# Changes to an antibody Fv against dihydrodipicolinate reductase

The target is dihydrodipicolinate reductase from Alphaproteobacteria, possibly a single domain of it.

Target sequence: MLRSLAICGVLMLAALPARAEFATVQDRATFLDLVAGRTLSRPMVTLKVTPDGAISGQGALWQVTGAWTWREGYFCRDLNWGGDALGYDCQVVLARGDTIRFVAERGRGDQAEFKLR

Starting Fv, numbered sequentially along each chain (H: heavy, L: light; target residues have no prefix): VH: DVQLQESGPSLVKPSQTLSLTCSVTGDSIDNQGWSWIRKFPGNRLEYMGYVLTPEFKGYNPSLKSRISITRDTSKNQYYLDLNSVTTEDTATYYCANFDGIYWGQGTLVTVSA VL: DIVLTQSPATLSVTPGNSVSLSCRASQSIGTHLHWYQQKSHESPRLLIKAASTLVSGIPSRFSGSGSGTDFTLSINSVETEDFGMYFCQQPYTTELTFGGGTKLEIK

This is the structural model for those sequences.
Amino acid sequence: MLRSLAICGVLMLAALPARAEFATVQDRATFLDLVAGRTLSRPMVTLKVTPDGAISGQGALWQVTGAWTWREGYFCRDLNWGGDALGYDCQVVLARGDTIRFVAERGRGDQAEFKLR
Amino acid sequence: DVQLQESGPSLVKPSQTLSLTCSVTGDSIDNQGWSWIRKFPGNRLEYMGYVLTPEFKGYNPSLKSRISITRDTSKNQYYLDLNSVTTEDTATYYCANFDGIYWGQGTLVTVSA
Amino acid sequence: DIVLTQSPATLSVTPGNSVSLSCRASQSIGTHLHWYQQKSHESPRLLIKAASTLVSGIPSRFSGSGSGTDFTLSINSVETEDFGMYFCQQPYTTELTFGGGTKLEIK
């Protein structure tokens, strides 16, 4: 068991790994630091999320509009797309660098990732 | 170099669920939207539906109660499930990217007792 | 639902002549209309997007025009490989639809 020499008796901090993990976004202020003033972008979908609780953007050829709130650690949103309501859902938010991930159904559903630009 | 290939049963009995797979090579399915289209006997085309992301999907209203289109990014595949089929669902089924540039070769599905 | 009505149902033409195929929408759809070709035993092929934009790799004898409810696909100097079915398709609503098709056949 090689444990005596790997630690000089003072193990302050491990170097940050080059492979960053997704971290859960736990509050509204942290979420807004990521998204406000930026465009959430992925193939065929662009969104903007504003501090006033609005969502806007485009999916394929059709406009996205909606509203959001932060509730109990979840991003909760209501969207319309091309005139169709997509339904209310609360989602877990994770981030890694300039990538933001939303996991539907309070973390139990499908996920979508966007670049923050 | 993007290629699509349909797979699944060629014969389905009435009232069963028709399940098809589209396998995509040459690009990640996360990079595009994906569609199912069918051609009936008599050469009519029907746009069945499409998926851009898990949240952004569209379905033909005539099928909306019985169609589901889903993806599995780890397998680079997307799927069609059509419930409660009848003989009127007999058609050649195509997968395609949403932009209509890349198409599978099509698979004939016959619904017969 | 947006209904796309194509006419004529069948169009016979001698190679070298020009033809026009009609697509009419049940409501205004702006320029949100695509044209597809499907030959026997082949998958559909996109020719024109957004009413008038020629897709890369499609011969310049194909052109599209129109807006609102009336759309035209034109084939200038039809070639033997052009025979087959032609469909219009609208992406105006999230519920995409095809027209009934026009068969282009040799006269």
């Amino acid at each position: 068991m090689l444990r005596s020499l790997a630690i000089c008796g003072v193990l302050m901090l491990a170097a940050l790994p080059a492979r960053a993990e997704f971290a859960t976004v736990q509050d509204r202020a942290t979420f807004l630091d990521l998204v406000a003033g930026r465009t959430l972008s992925r193939p065929m979908v662009t969104l903007k999320v504003t501090p006033d609780g609005a969502i806007s953007g485009q999916g394929a050829l059709w406009q996205v509009t909606g509203a959001w709130t932060w509730r109990e650690g979840y991003f909760c949103r209501d969207l319309n797309w091309g005139g169709d309501a997509l339904g209310y859902d609360c989602q877990v938010v994770l981030a890694r660098g300039d990538t933001i991930r939303f996991v539907a159904e309070r973390g139990r559903g499908d996920q979508a990732e966007f670049k923050l630009r | 170099d993007v290629q699509l290939q349909e797979s699944g049963p060629s014969l389905v009995k009435p009232s069963q669920t028709l399940s098809l797979t589209c396998s995509v090579t040459g690009d990640s399915i996360d990079n595009q939207g994906w569609s199912w289209i069918r051609k009936f006997p008599g050469n009519r085309l029907e746009y069945m539906g499409y998926v851009l992301t898990p949240e952004f999907k569209g379905y033909n209203p005539s099928l909306k109660s019985r169609i589901s289109i889903t993806r599995d990014t780890s397998k680079n595949q997307y799927y069609l499930d059509l419930n409660s089929v009848t003989t009127e669902d007999t058609a050649t089924y195509y997968c395609a990217n949403f932009d209509g540039i890349y198409w599978g070769q099509g698979t004939l599905v016959t619904v017969s007792a | 639902d947006i209904v796309l009505t194509q006419s004529p149902a069948t169009l016979s033409v001698t190679p070298g002549n020009s033809v026009s195929l009609s697509c009419r929408a049940s409501q205004s759809i702006g320029t949100h209309l695509h044209w597809y070709q499907q030959k026997s035993h082949e998958s559909p092929r996109l020719l024109i997007k957004a009413a008038s934009t020629l897709v890369s790799g499609i011969p310049s004898r194909f052109s599209g025009s129109g807006s609102g409810t009336d759309f035209t696909l034109s084939i200038n100097s039809v070639e033997t490989e052009d025979f087959g079915m032609y469909f219009c398709q609208q992406p105006y609503t999230t519920e995409l639809t095809f027209g009934g098709g026009t068969k282009l056949e040799i006269k």

All structures and effects on binding here are computed, not measured.

## Trial 1: H:G33I

In the H:G33I variant, the predicted interaction with the target is weakened. The CDR-H1 glycine only grazes M44, whereas isoleucine rests against M44 and A60. However, H:F98 loses those same residues, and H:L52 trades W81 for V45. The added bulk seems to displace neighbours that use this surface better.

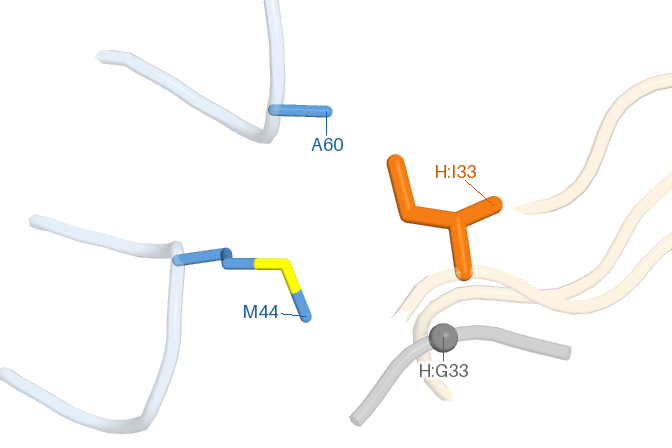
H:G33I beside M44 and A60, with the old side chain in gray, the new one in orange and target residues in blue. Throughout, dashed lines are the polar contacts of just the one model drawn; only those that persist from model to model count as bonds in the text.

## Trial 2: H:F98Q

H:F98Q is expected to weaken the complex greatly. In CDR-H3, the phenylalanine lies against M44, A60 and W62, which glutamine hardly reaches. A flexible, polar amide is probably a poor substitute for a flat ring on this nonpolar patch.

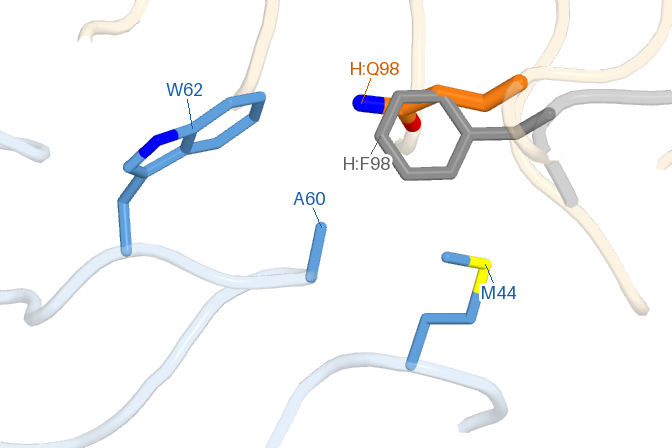
H:F98Q with M44, A60 and W62.

## Trial 3: H:G33P, H:F56E, L:P91V and L:E95D

As a result of H:G33P, H:F56E, L:P91V and L:E95D, predicted affinity falls sharply. The variant cannot be placed reliably on the target, so its contacts are unknown. In the incumbent, the best design so far, H:F56 of CDR-H2 sits among V45, V64, W81 and L86. A carboxylate there would plausibly be costly, but the loss cannot be assigned to any one change.

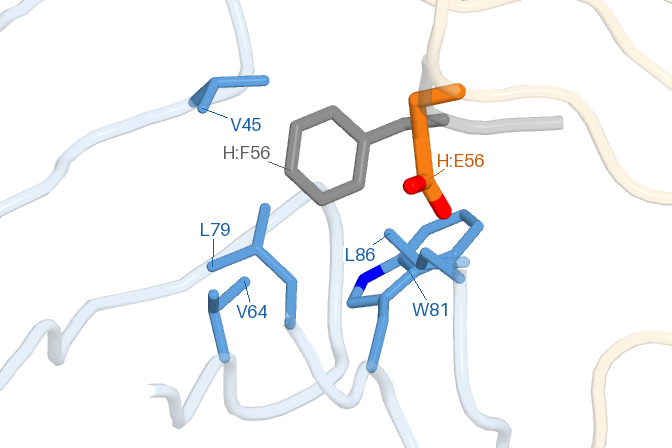
H:F56E, laid onto the incumbent's pose, with V45, V64, L79, W81 and L86.

## Trial 4: L:Y92K

Introduce L:Y92K and the modelled binding stays about the same. This CDR-L3 position hydrogen-bonds to W62 through the backbone with either residue, which likely explains why the side chain matters little. The incumbent keeps tyrosine.

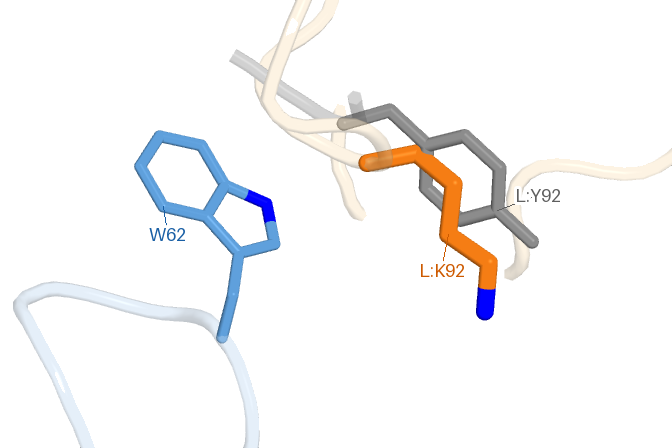
L:Y92K beside W62.

## Trial 5: H:Q32E

Introducing H:Q32E leaves predicted affinity roughly level. Glutamine and glutamate both merely brush M44 from CDR-H1, and the new charge finds no partner on the target. The change is not kept.

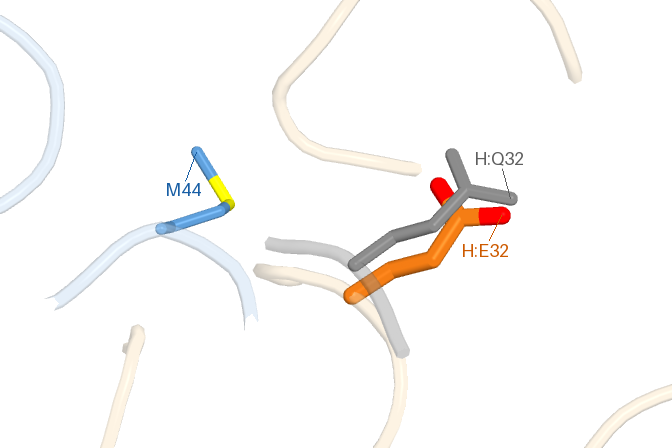
H:Q32E near M44.

## Trial 6: L:L96Y

In the L:L96Y variant, the computed interaction is weaker. Tyrosine meets W62 from CDR-L3 as leucine does, but H:Y50 and H:F98 both lose W62, and L:P91 loses L61. The larger ring appears to crowd a site that the two chains share.

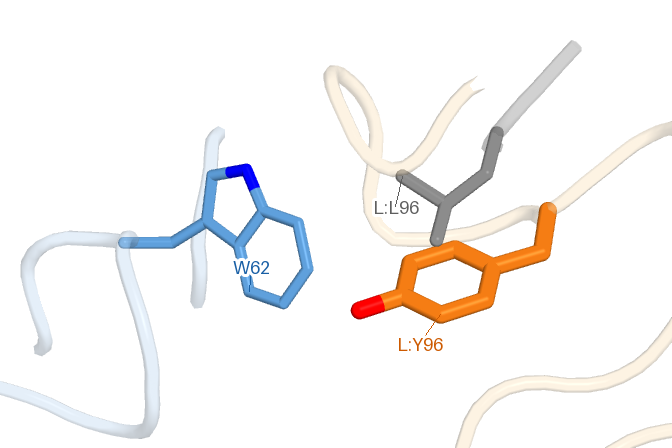
L:L96Y against W62.

## Trial 7: H:F56W

H:F56W is expected to weaken the complex. Tryptophan retains the phenylalanine's contacts with V45, V64, W81 and L86, and also reaches L47, G59 and L79. The contacts alone do not explain the decline, though the larger ring may fit less comfortably.

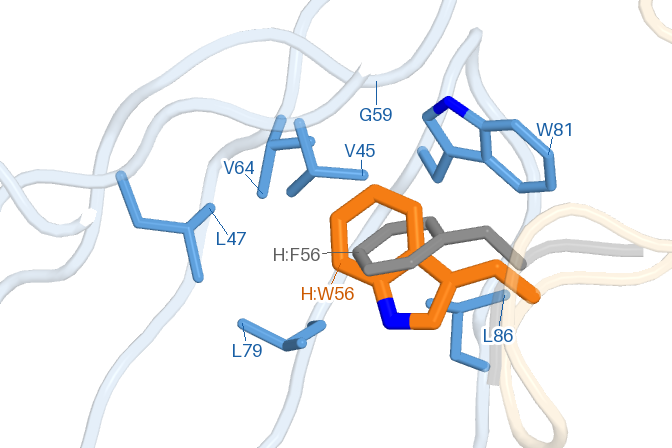
H:F56W among V45, L47, G59, V64, L79, W81 and L86.

## Trial 8: L:T94P

As a result of L:T94P, predicted affinity increases. Threonine in CDR-L3 touches W62 and W81 and hydrogen-bonds to D84. Proline keeps W62, gives up the others and meets G82.

Nearby, H:K64 forms a salt bridge with D84, H:L52 reaches G59, and L:H32 takes over L61 from L:P91. Proline restricts the backbone, so it may hold the loop in a shape that seats the Fv better. This variant becomes the incumbent.

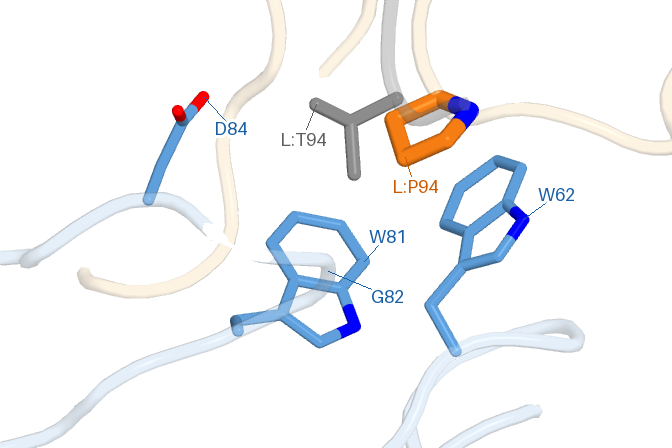
L:T94P with W62, W81, G82 and D84.

## Trial 9: H:L52I, H:P54F, L:P91V and L:E95Q

Introduce H:L52I, H:P54F, L:P91V and L:E95Q together, and predicted binding improves. In CDR-H2, H:F54 extends the proline's contact with D110 and Q111 to A104 and A112, covering more of the target's strands. H:I52 holds M44 and W81 but gives up V45, G59, A60 and a backbone hydrogen bond to R42.

In CDR-L3, L:V91 rests on L61 and makes a backbone hydrogen bond to W62, where proline had become only a glancing contact. L:Q95 replaces a negative charge near D84 with an amide that hydrogen-bonds to it.

Elsewhere, H:F98 gains L61 and L:P94 gains W81, while the H:K64 salt bridge, the H:F56 contact with L79 and the L:H32 contact with L61 disappear. Broader packing and less repulsion could both contribute, but no change is isolated. All four enter the incumbent.

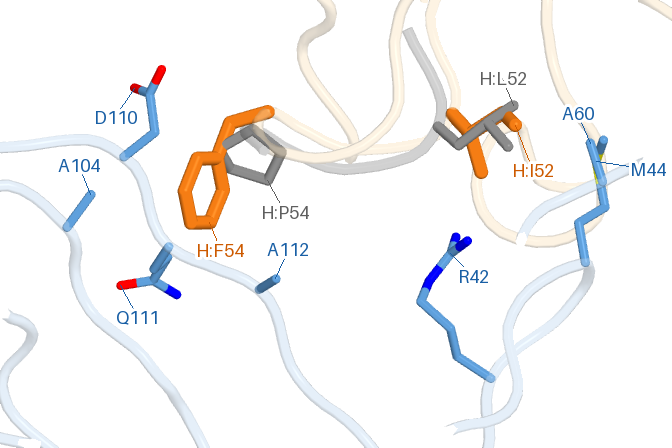
H:L52I and H:P54F with R42, M44, A60, A104, D110, Q111 and A112.

## Trial 10: H:F54Y

Introducing H:F54Y keeps predicted affinity about where it is. The ring still covers A104, D110, Q111 and A112, and tyrosine adds a hydrogen bond to Q91. That bond may only repay the cost of taking the hydroxyl out of water. Phenylalanine stays.

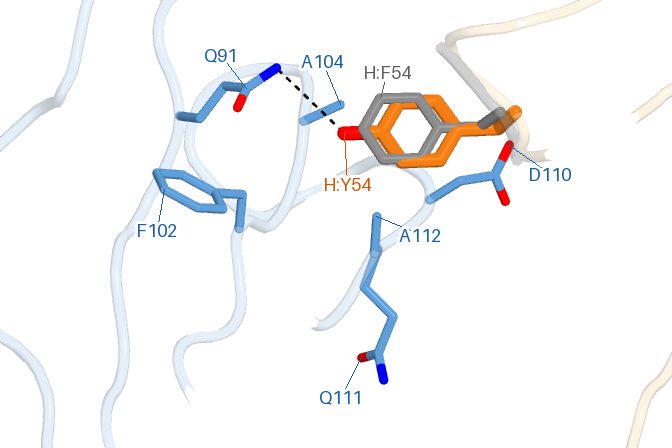
H:F54Y with Q91, F102, A104, D110, Q111 and A112.

## Trial 11: H:I52T

In the H:I52T variant, the modelled interaction is much weaker. Threonine keeps M44 but loses W81. Both side chains are β-branched, so the position probably depends on isoleucine's nonpolar reach. H:E55 is no longer close to the like-charged D89, but any relief is evidently too small to compensate.

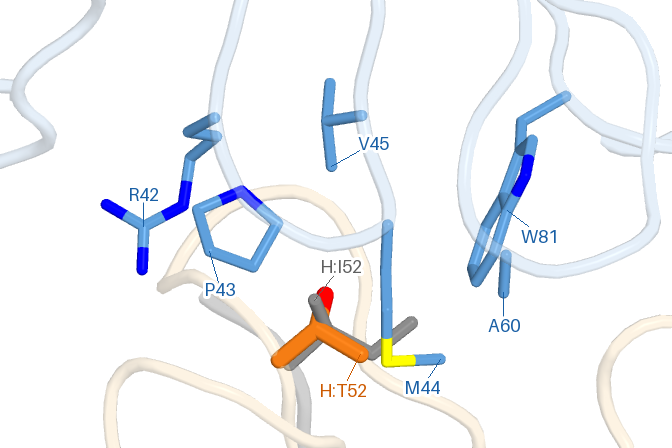
H:I52T with R42, P43, M44, V45, A60 and W81.

## Trial 12: L:P94H

L:P94H is expected to weaken the complex. Histidine keeps W62 and W81, exchanges G82 for D84 and hydrogen-bonds to the W81 backbone. Meanwhile, the hydrogen bonds from L:V91 to W62 and from L:Q95 to D84 are lost, consistent with proline supporting the shape of CDR-L3.

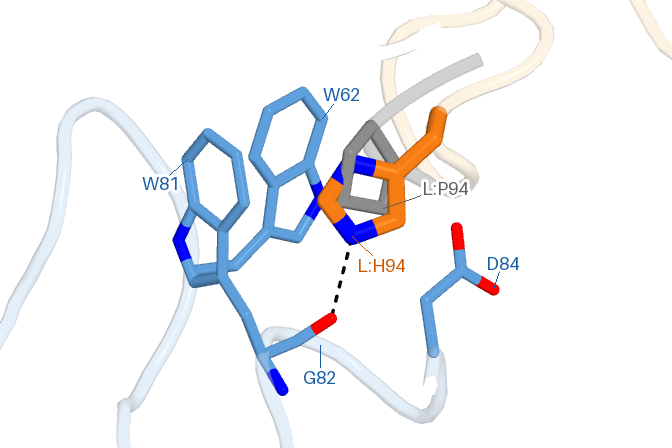
L:P94H with W62, W81, G82 and D84.

## Trial 13: H:D30Y, L:Y92M, L:P94L and L:Q95N

As a result of H:D30Y, L:Y92M, L:P94L and L:Q95N, computed affinity decreases. In CDR-H1, H:Y30 keeps the backbone hydrogen bond to R42 but trades the aspartate's salt bridge for packing against R42 and P43. L:M92 preserves the backbone bond to W62. L:L94 retains W62 and W81 without G82, and the shorter L:N95 loses D84.

H:I52 gains A60, and H:E55 is again clear of D89. The missing polar contacts and proline are all plausible causes, and this trial cannot separate them.

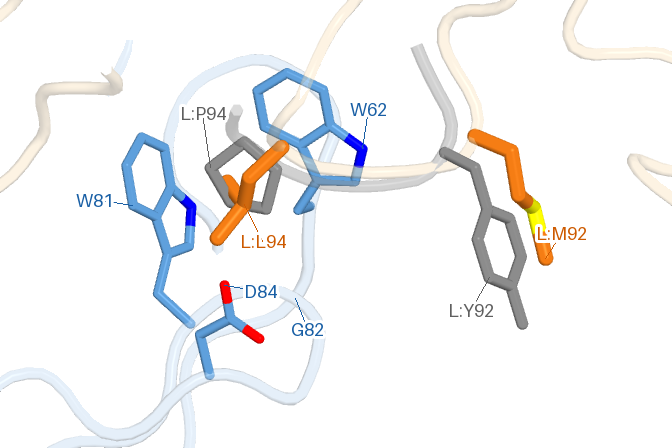
L:P94L and L:Y92M with W62, W81, G82 and D84.

## Trial 14: H:F56W

Introduce H:F56W into the present incumbent, and predicted binding declines. As in trial 7, tryptophan adds L47 and L79 to the phenylalanine's contacts without benefit. The same result in two backgrounds suggests that phenylalanine is the better size, although the contacts do not show why.

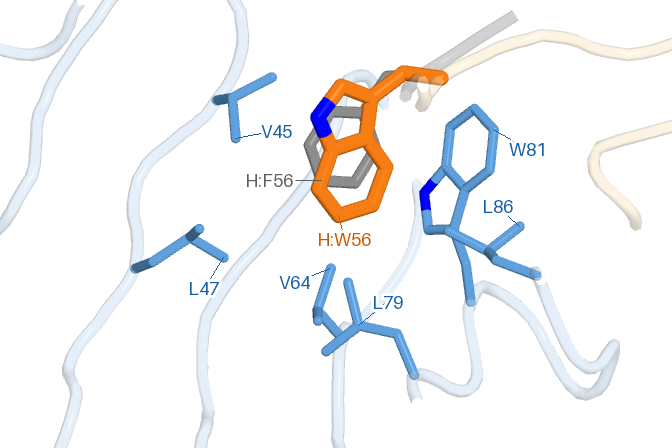
H:F56W among V45, L47, V64, L79, W81 and L86.

## Trial 15: H:E55P

Introducing H:E55P raises predicted affinity. The CDR-H2 glutamate forms a salt bridge with R77 and a hydrogen bond to Q91, but also lies near the negative D89. Proline gives up all of this and settles against L86, while H:F54 loses A112.

The polar contacts may have been worth little once repulsion and the loss of surrounding water were paid for, and proline may also stiffen the loop. This variant becomes the incumbent.

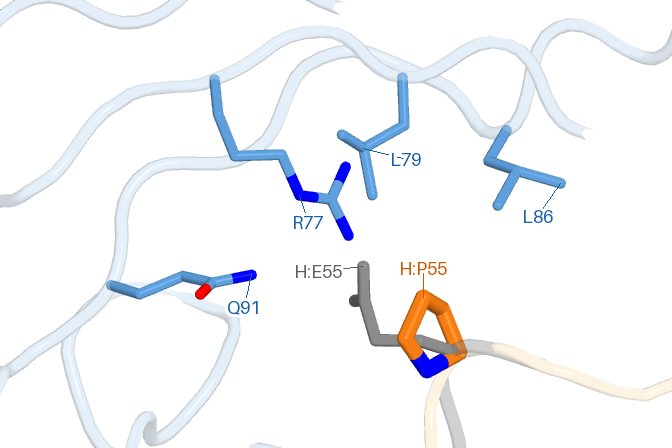
H:E55P with R77, L79, L86 and Q91.

## Trial 16: H:D30A, H:G33P, H:I52T and H:F98H

In the variant carrying H:D30A, H:G33P, H:I52T and H:F98H, the predicted interaction is greatly weakened. H:A30 loses both bonds to R42 and only skims P43. H:P33 moves against M44 and L61, while H:T52 has no lasting contact. H:H98 retains L61 but loses M44, A60 and W62.

L:V91 also loses L61, and L:P94 loses G82. In return, H:F54 gains a backbone hydrogen bond to R42, H:F56 gains G59 and L86, and H:R71 is no longer near the like-charged R42. The outcome agrees with trials 2 and 11, though the blame cannot be divided here.

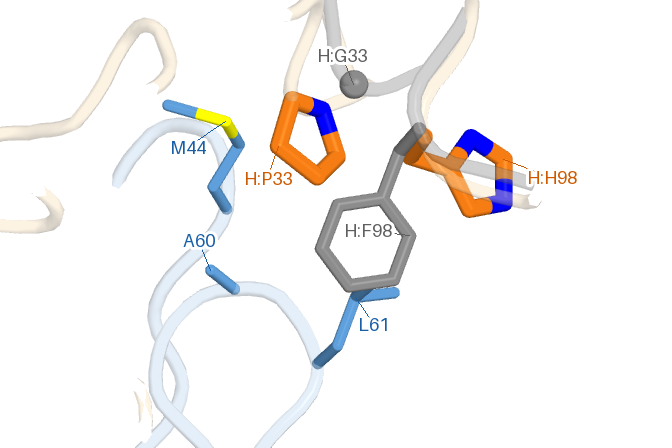
H:F98H and H:G33P with M44, A60 and L61, the incumbent laid onto the variant's pose.

## The final design

The best design overall comes from trial 15 and carries H:L52I, H:P54F, H:E55P, L:P91V, L:T94P and L:E95Q. It is predicted to bind far better than the starting Fv, and its interface is modelled with confidence.

Final sequence: VH: DVQLQESGPSLVKPSQTLSLTCSVTGDSIDNQGWSWIRKFPGNRLEYMGYVITFPFKGYNPSLKSRISITRDTSKNQYYLDLNSVTTEDTATYYCANFDGIYWGQGTLVTVSA VL: DIVLTQSPATLSVTPGNSVSLSCRASQSIGTHLHWYQQKSHESPRLLIKAASTLVSGIPSRFSGSGSGTDFTLSINSVETEDFGMYFCQQVYTPQLTFGGGTKLEIK

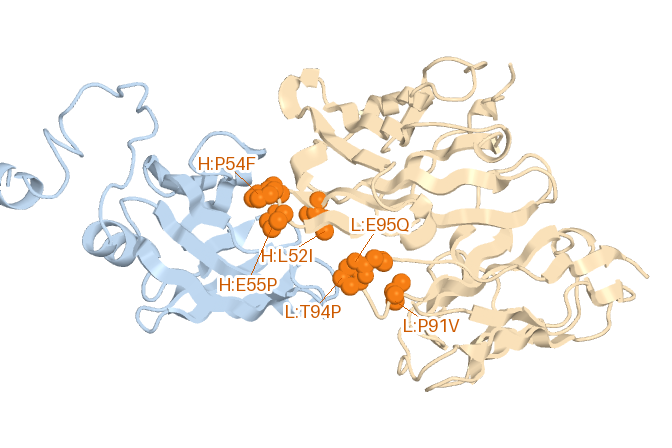
The final complex, with the target in pale blue, the binder in pale orange and side chains that differ from the start as orange spheres.

## What this target wants

The predictions favor well-fitted nonpolar side chains around M44, W62 and W81. H:98 wants phenylalanine across M44, A60, L61 and W62, and H:52 wants an aliphatic residue that reaches W81. H:56 suits phenylalanine against V45, V64 and W81, and L:96 suits leucine against W62. H:Y50 spans both tryptophans but is never varied.

Proline is favored at H:55, beside L86, and at L:94, beside W62, W81 and G82. H:54 accepts either phenylalanine or tyrosine over A104, D110 and Q111.

The best design also pairs H:D30 with R42, L:Q95 with D84 and L:V91 with L61 and W62, though these positions change only in combinations. L:92, which bonds through its backbone, and the peripheral H:32 each tolerate the single change tried.

The predictions argue against polar replacements at H:52 and H:98, and against extra bulk at H:33, H:56 and L:96. An added contact or hydrogen bond is no assurance of better predicted binding, especially when neighbouring residues lose theirs.